The target is the bacterial flagellar protein FliS.

Target sequence: MKTSQAIMAFSQSEKVKTSLICASQSLELLAGMPFTEKEGAQKVIRMNIEMMRQEIQLARNLTGDELWDEIEKNISRAVVMIDSGVAPEAVVHLTQALSQVTSIGHRSMTVLKEEGLL

Starting nanobody, numbered sequentially along the chain: ELQLVESGGGLVQAGGSLTVSCAASGFTFGTFYMGWSRQAPGKERELVAAIYSSGLIIYADTVKGRFTISRDNAKNTLYLQMNSLKPEDTAMYYCAKWVLRGGRLYDYWGQGTQVTVSG

In silico complex, binder last:
């Protein structure tokens, strides 16, 4: 992994981790909301997920790491669950994605530490 | 300082059962979730099972119905009961705790316990 790729992988992994936490916690709140509030909340959650997918695509393009493709698949599975009205099931897939993103973050951090940048 | 120590790994025949445990000690704030991950040689570490602070339990599809995660808060211990074990379950099993503090997520890992499934 080149230093420039490690910098981008670390930056993107931190951004996507934050988005995954927000989405997961928001979906747990959604599950407990009255019906009249769910539609609006789901729209906001979906917008945030779509913004995260753009960061995932950018990370894939900048680093070439195929693990971002697997992360995207988990996001897609989560979206299917949200759109199907089974929001708690989506958290399963977001948790898998979070684990994968964290793995990228750790590998990139190791490279940066070895090069004296951290 | 948070410390996580896994135990209970070993060699087991295919179709058998094994329980691994994880003892946690030290300071801990704002647990987001705890769980088990595994890593086979030459592969990426993969999530196996997790318990969120909310009580939500999740499993990887590859272990659903065979593995059971549980915790004993009084003993500060996390368990993974593994039944109907297969050779493809052979891996180093790591306990992990994810802590949300000050808007940042911190992940803490144990050293792992080896599970080997023969046959």
């Amino acid at each position: 992994m080149k230093t420039s790729q490690a910098i981008m992988a670390f930056s993107q992994s931190e951004k996507v981790k934050t988005s995954l936490i927000c989405a997961s916690q928001s979906l747990e709140l959604l599950a407990g909301m009255p019906f009249t509030e769910k539609e609006g909340a789901q729209k906001v959650i979906r917008m945030n997920i779509e913004m995260m997918r753009q960061e995932i695509q950018l990370a894939r393009n900048l680093t070439g790491d195929e693990l971002w493709d697997e992360i995207e698949k988990n996001i897609s599975r989560a979206v299917v669950m949200i759109d199907s009205g089974v929001a708690p099931e989506a958290v399963v897939h977001l948790t898998q994605a979070l684990s994968q993103v964290t793995s990228i973050g750790h590998r990139s951090m190791t490279v940066l530490k070895e090069e004296g940048l951290l | 300082e948070l410390q996580l120590v896994e135990s209970g790994g070993g060699l087991v025949q295919a179709g058998g059962s094994l329980t691994v445990s994880c003892a946690a000690s030290g300071f801990t704030f704002g647990t987001f979730y705890m769980g088990w991950s595994r890593q086979a040689p030459g592969k990426e570490r993969e999530l196996v099972a997790a318990i969120y602070s909310s009580g939500l339990i999740i499993y990887a599809d590859t272990v659903k119905g065979r593995f059971t995660i549980s915790r004993d808060n009084a003993k500060n211990t996390l368990y993974l009961q593994m039944n109907s074990l297969k050779p493809e379950d052979t891996a180093m099993y790591y306990c992990a705790k994810w802590v949300l503090r000050g808007g940042r997520l911190y992940d803490y890992w144990g050293q792992g316990t080896q599970v080997t499934v023969s046959g």

All structures and binding outcomes here are computed predictions, and none has been measured in an experiment.

The first trial makes the substitution W98→Q in the binder's CDR3, where the tryptophan rests against target T102. W98→Q is a large predicted loss for binding, and the starting design remains the baseline. The variant has no reliable placement on the target, so its contacts cannot be read. A flexible, polar glutamine probably cannot replace the broad indole ring, either against the target or within the binder.

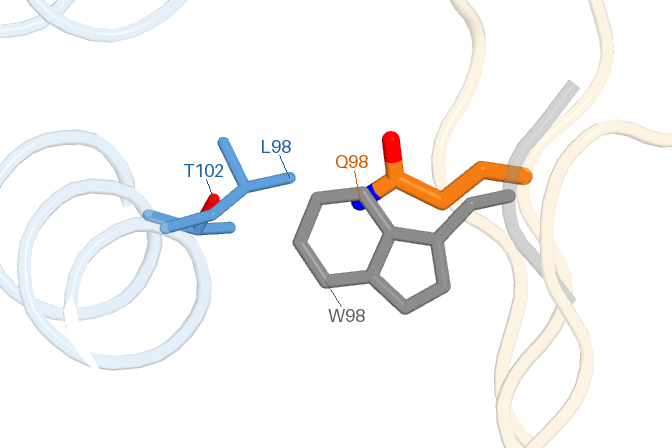
W98→Q laid onto the earlier design's pose, with the old side chain in gray, the new one in orange and target L98 and T102 in blue. Throughout, dashed lines are the polar contacts of just the one model drawn; the discussion ignores those that don't recur across predictions.

Trial 2 is Y52→N in CDR2. The tyrosine lies against target V91 and T95 and hydrogen-bonds to T95. The Y52→N variant is dropped, as it is predicted to bind the target far worse. Its bound arrangement is uncertain. Asparagine can still form hydrogen bonds, but it is likely too short to span the distance that tyrosine covers.

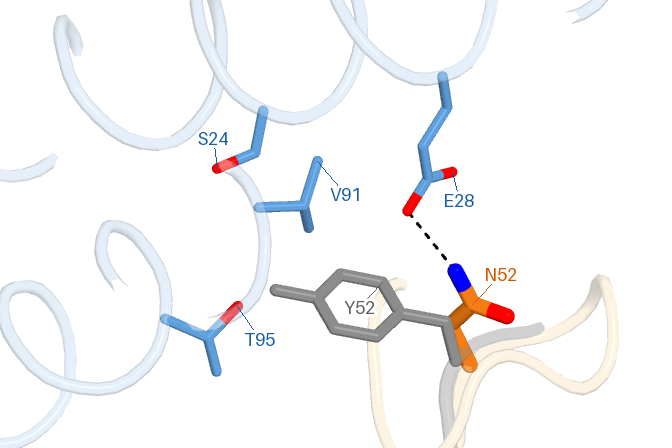
Y52→N with target S24, E28, V91 and T95.

Trial 3, F32→Y, adds a hydroxyl to a CDR1 ring that touches target I21 and Q25. Predicted binding after F32→Y remains comparable, and the baseline keeps F32. The tyrosine meets the same target residues, while binder D107 picks up a contact with target T102. The hydroxyl seems to be tolerated without finding a useful partner.

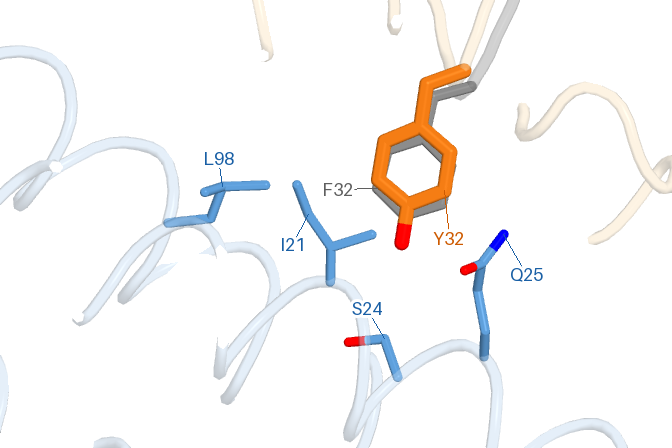
F32→Y beside target I21, S24, Q25 and L98.

Trial 4 is Y52→L, replacing the CDR2 tyrosine that contacts target V91 and T95 with a branched hydrocarbon. The variant's predicted affinity is lower than the baseline's, and it is set aside. No dependable pose emerges. Leucine could in principle suit the nonpolar V91, but it is shorter than tyrosine and cannot hydrogen-bond to T95, which suggests that hydrophobicity alone is not enough here.

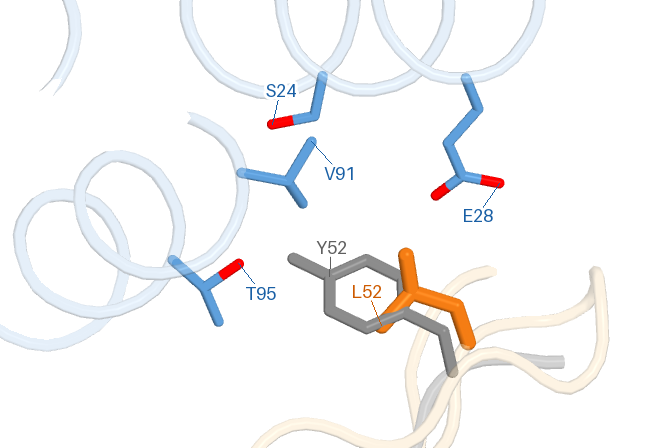
Y52→L with target S24, E28, V91 and T95.

Trial 5, Y52→R, puts a long, positively charged side chain in place of the same tyrosine over target V91 and T95. For Y52→R, predicted binding to the target is far higher, and this variant becomes the baseline. Arginine keeps the contact with V91 and the hydrogen bond to T95, and adds a hydrogen bond to target S24 and a salt bridge with target E28. Elsewhere, binder F32 now touches target L98, binder I58 reaches target Q96 and binder L100 meets target I21, while binder W98 eases away from target T102. The likely reason for the gain is that arginine ties two helical stretches of the target together, with a hydrocarbon stem suited to packing and a guanidinium tip suited to several polar partners at once.

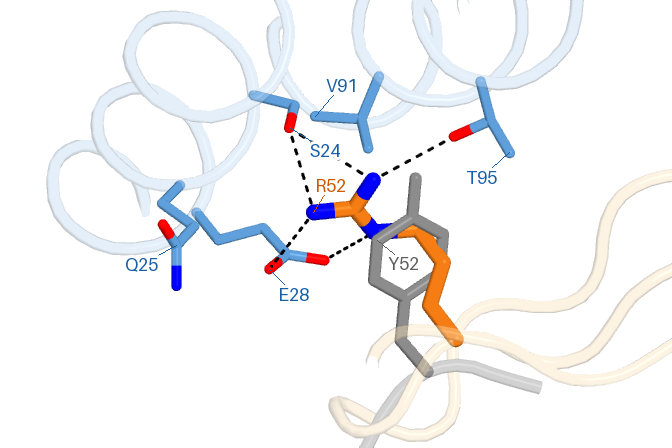
Y52→R among target S24, Q25, E28, V91 and T95.

Trial 6 makes W98→F on the new baseline, where the CDR3 tryptophan only grazes target T102. W98→F is a large loss for modelled binding, so W98 stays. The variant cannot be placed with confidence. So light a contact does not explain so large a loss; the indole may help to shape CDR3 in a way that neither a smaller ring nor glutamine can.

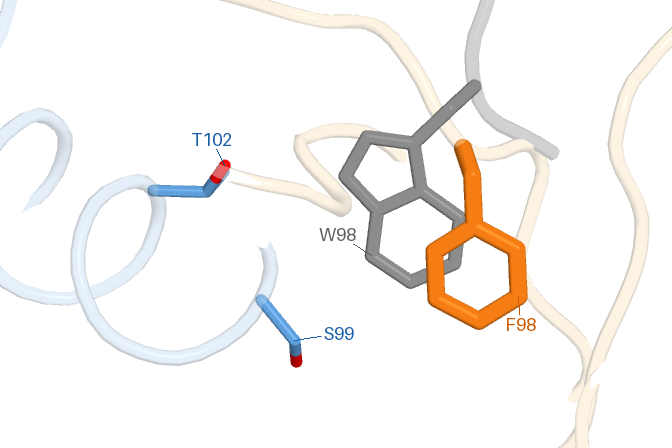
W98→F laid onto the earlier design's pose, near target S99 and T102.

Trial 7 is Y33→L in CDR1, where the tyrosine sits against target T95. The Y33→L variant is expected to bind much worse and is discarded. There is no trustworthy complex from which to read new contacts. A flat aromatic ring may cover this part of the helix in a way that branched leucine cannot.

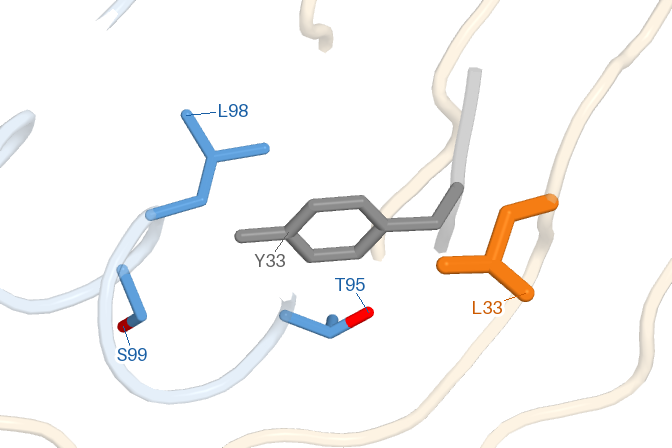
Y33→L with target T95, L98 and S99.

Trial 8, R52→T, replaces the CDR2 arginine that links target S24 and E28 with V91 and T95. Computed binding after R52→T deteriorates sharply, and R52 is retained. The variant finds no well-defined position on the target. Threonine is short and uncharged, so it presumably gives up both the reach across the site and the attraction to E28.

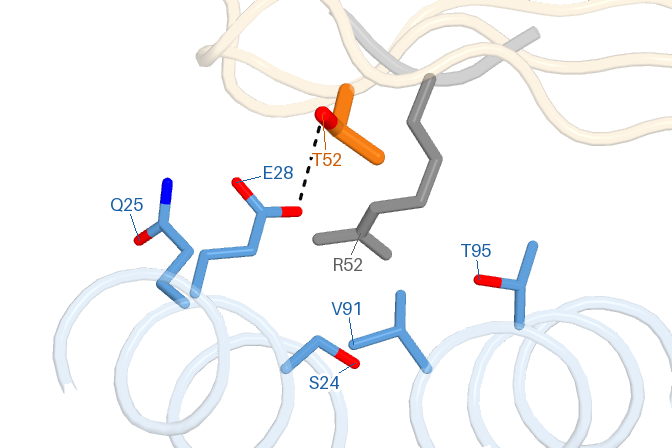
R52→T among target S24, Q25, E28, V91 and T95.

Trial 9 is F32→L in CDR1, where the phenylalanine now touches target I21, Q25 and L98. Against the baseline, this variant's predicted affinity is higher, and L32 is carried forward alongside R52. Leucine keeps only the contact with Q25, while binder R52 now lies against target E28 in addition to forming its salt bridge. Since position 32 itself touches less of the target, the benefit may be indirect: a side chain smaller than phenylalanine or tyrosine could leave the arginine more room to settle.

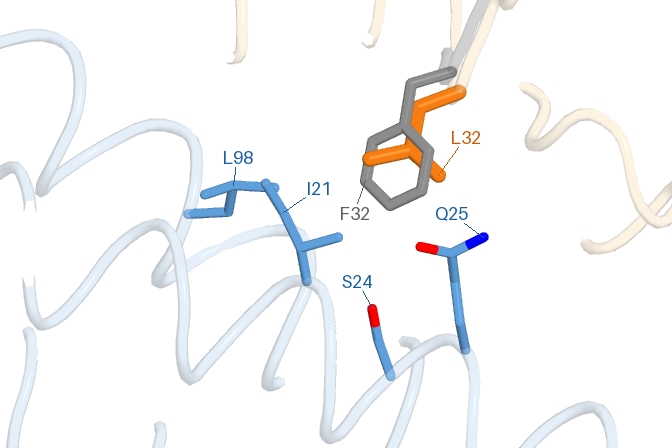
F32→L beside target I21, S24, Q25 and L98.

Trial 10, Y33→F, removes the hydroxyl from the CDR1 ring that, in this baseline, rests on target T95 and L98. For Y33→F, modelled binding is higher, and the substitution joins the baseline. Phenylalanine preserves the ring's contacts. Binder W98 now leans on target S99 and hydrogen-bonds to target T102, while binder D107 loses its contact with T102. The ring appears to be the useful part of residue 33, and removing the hydroxyl may avoid burying a polar group or let W98 sit more favorably.

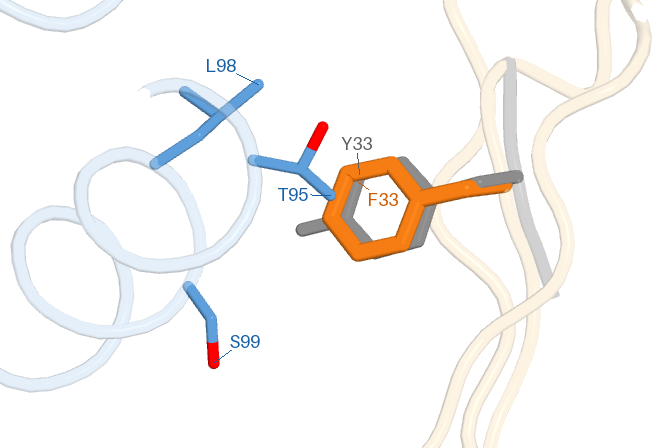
Y33→F with target T95, L98 and S99.

Trial 11 is R52→K. The arginine hydrogen-bonds to target S24 and T95, pairs with the charge of E28 and lies along E28, V91 and T95. R52→K is a large predicted loss for binding and is not kept. Lysine retains the S24 bond, the salt bridge and the V91 contact, but no longer engages T95. Binder L32, L56 and I58 also lose touch with target Q25, V92 and Q96, respectively. Positive charge alone seems insufficient, probably because lysine's compact amine cannot bridge S24 and T95 as the wide guanidinium does.

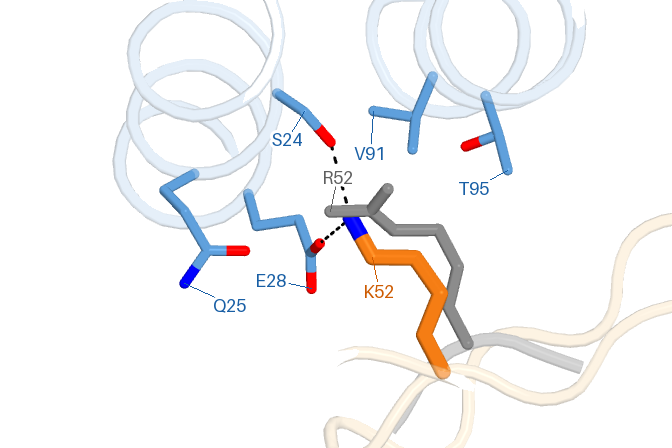
R52→K among target S24, Q25, E28, V91 and T95.

Trial 12 makes L105→Y in CDR3, where the leucine nestles against the hydrophobic target residues I21 and L98. The L105→Y variant is dropped, with far worse predicted binding. Tyrosine touches I21 but not L98. Binder L32 shifts from target Q25 to I21 and binder D107 regains target T102. Meanwhile, the backbone hydrogen bond between binder L47 and target Q96 disappears, as does the contact of binder W98 with target S99. The larger ring probably fits this patch poorly and nudges the rest of the interface out of place.

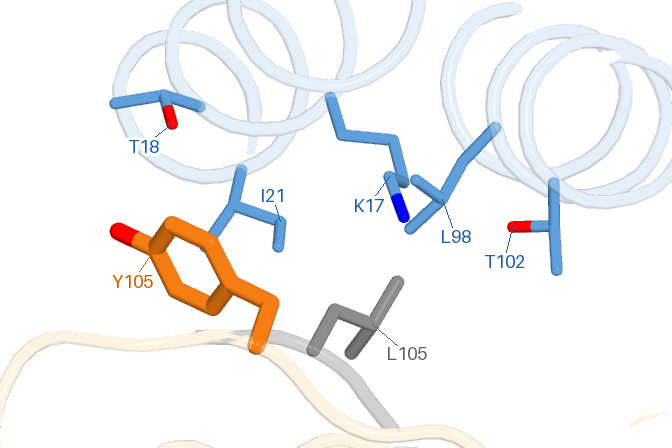
L105→Y with target K17, T18, I21, L98 and T102.

Trial 13 is D107→F in CDR3, replacing an aspartate that touches and hydrogen-bonds to target H106. Predicted binding after D107→F remains comparable, so the baseline keeps D107. The phenylalanine leaves H106 and rests on target T102 instead. The new packing may roughly offset the lost polar interaction.

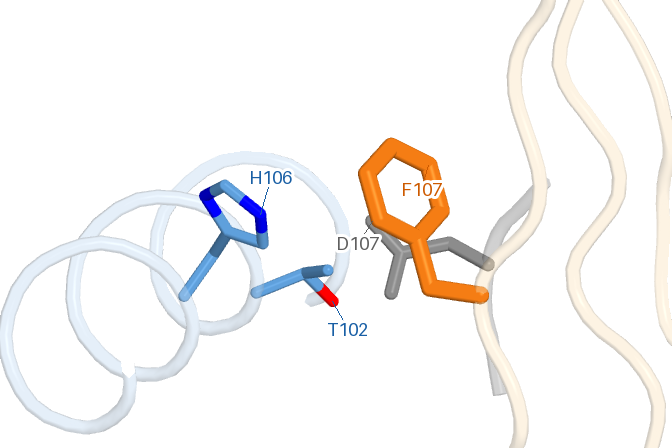
D107→F near target T102 and H106.

Trial 14, I58→L, changes the branching of a CDR2 side chain that lies across target V92, T95 and Q96. The variant's computed affinity is similar to the baseline's, and I58 stays. Leucine covers the same residues, and binder S54 gains packing against target E28. This surface seems to accept either shape of medium-sized hydrophobic side chain.

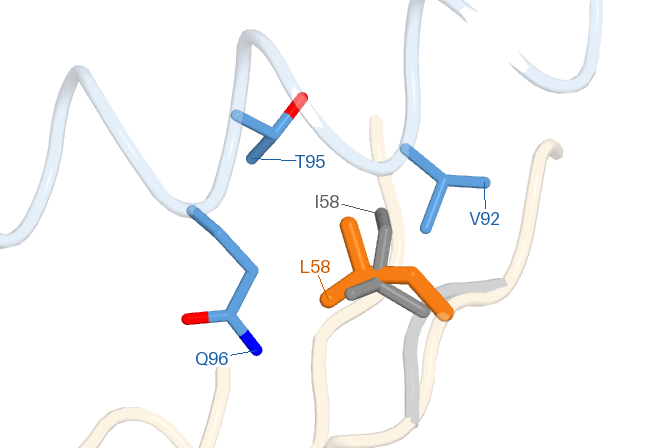
I58→L with target V92, T95 and Q96.

Trial 15 is R52→N, putting a neutral amide where the arginine engages target S24, E28, V91 and T95. For R52→N, expected binding is far lower, and the baseline is unchanged. How the variant would sit on the target is unresolved. Like threonine, asparagine cannot form the salt bridge and is probably too short to join the two helical stretches.

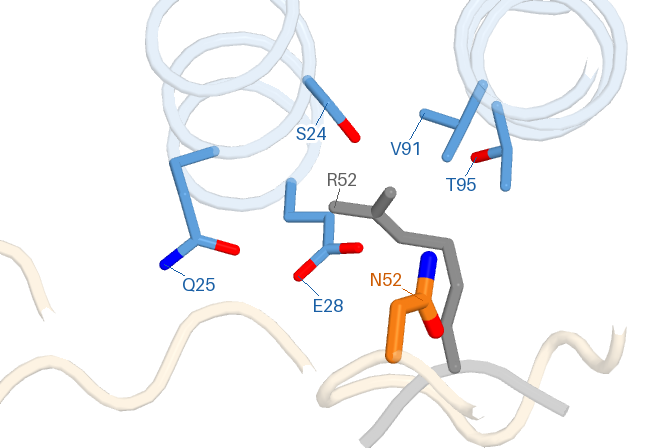
R52→N among target S24, Q25, E28, V91 and T95.

Trial 16 makes Y106→H in the binder's CDR3, at a tyrosine with no consistent contact with the target. Y106→H is predicted to be binding-neutral and is not carried forward. Histidine makes no lasting contact either, which likely explains why the exchange matters little.

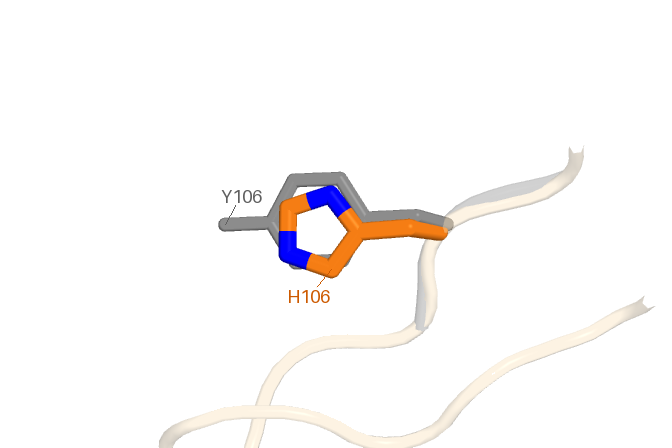
Y106→H in the binder, with no target residue close enough to be drawn.

Trial 17 is F33→T, replacing the CDR1 ring that covers target T95 and L98. The F33→T variant is predicted to bind far worse and is dropped. Threonine only brushes T95 and loses L98. Binder L32 gains a contact with target I21, binder R52 a hydrogen bond to target Q25, and binder S54 packing against target E28. On the other helix, binder L56 parts from target V92, and target Q96 loses both its contact with binder I58 and its backbone hydrogen bond with binder L47. Together with the leucine result, this suggests that an aromatic ring at 33 keeps the binder seated along the helix carrying T95.

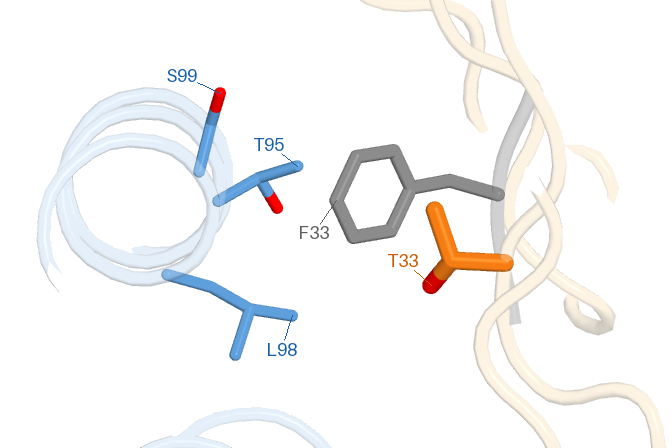
F33→T with target T95, L98 and S99.

The best design overall is F32→L/Y33→F/Y52→R. It is predicted to bind far better than the starting nanobody, and its interface is modelled with confidence.

Final sequence: ELQLVESGGGLVQAGGSLTVSCAASGFTFGTLFMGWSRQAPGKERELVAAIRSSGLIIYADTVKGRFTISRDNAKNTLYLQMNSLKPEDTAMYYCAKWVLRGGRLYDYWGQGTQVTVSG

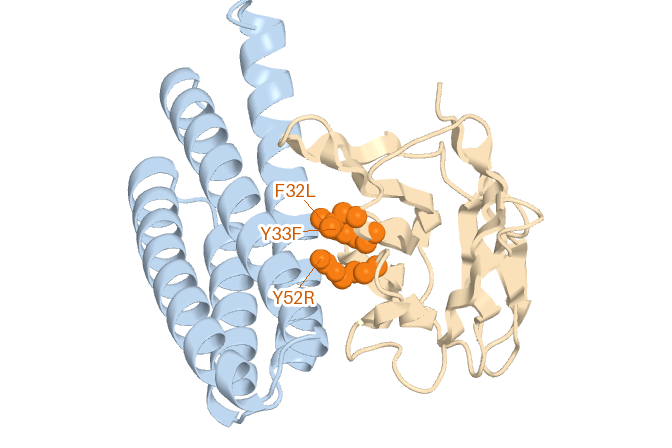
The whole final complex, with the target in pale blue, the binder in pale orange and the side chains of F32→L/Y33→F/Y52→R as orange spheres.

The predictions favor a binder that spans two helical stretches of FliS, one carrying I21, S24, Q25 and E28 and the other running from V91 to R107. The clearest preference is for arginine at binder position 52, which pairs with target E28, hydrogen-bonds to S24 and T95 and lies against V91. Binder position 33 favors an aromatic ring over target T95 and L98, with phenylalanine ahead of tyrosine. Binder position 98 favors tryptophan beside target S99 and T102, even when its direct contact looks slight. Leucine is preferred to the aromatic residues tried at binder position 32, next to target Q25, and at binder position 105, against target I21 and L98.

There is more freedom elsewhere in the binder. Predicted binding holds steady with isoleucine or leucine at 58, tyrosine or histidine at 106, and aspartate or phenylalanine at 107. The final model also has salt bridges from binder E44 to target R107 and from binder R104 to target E14, along with contacts from binder L47, S54, L56 and L100, but no trial tests their importance.

The predictions argue against shortening or neutralizing binder R52 or treating lysine as its equivalent, against removing the ring at 33, against shrinking W98, and against enlarging L105 to tyrosine. At these positions, they favor a particular reach and shape, and a side chain of the same broad chemical class can be a poor replacement.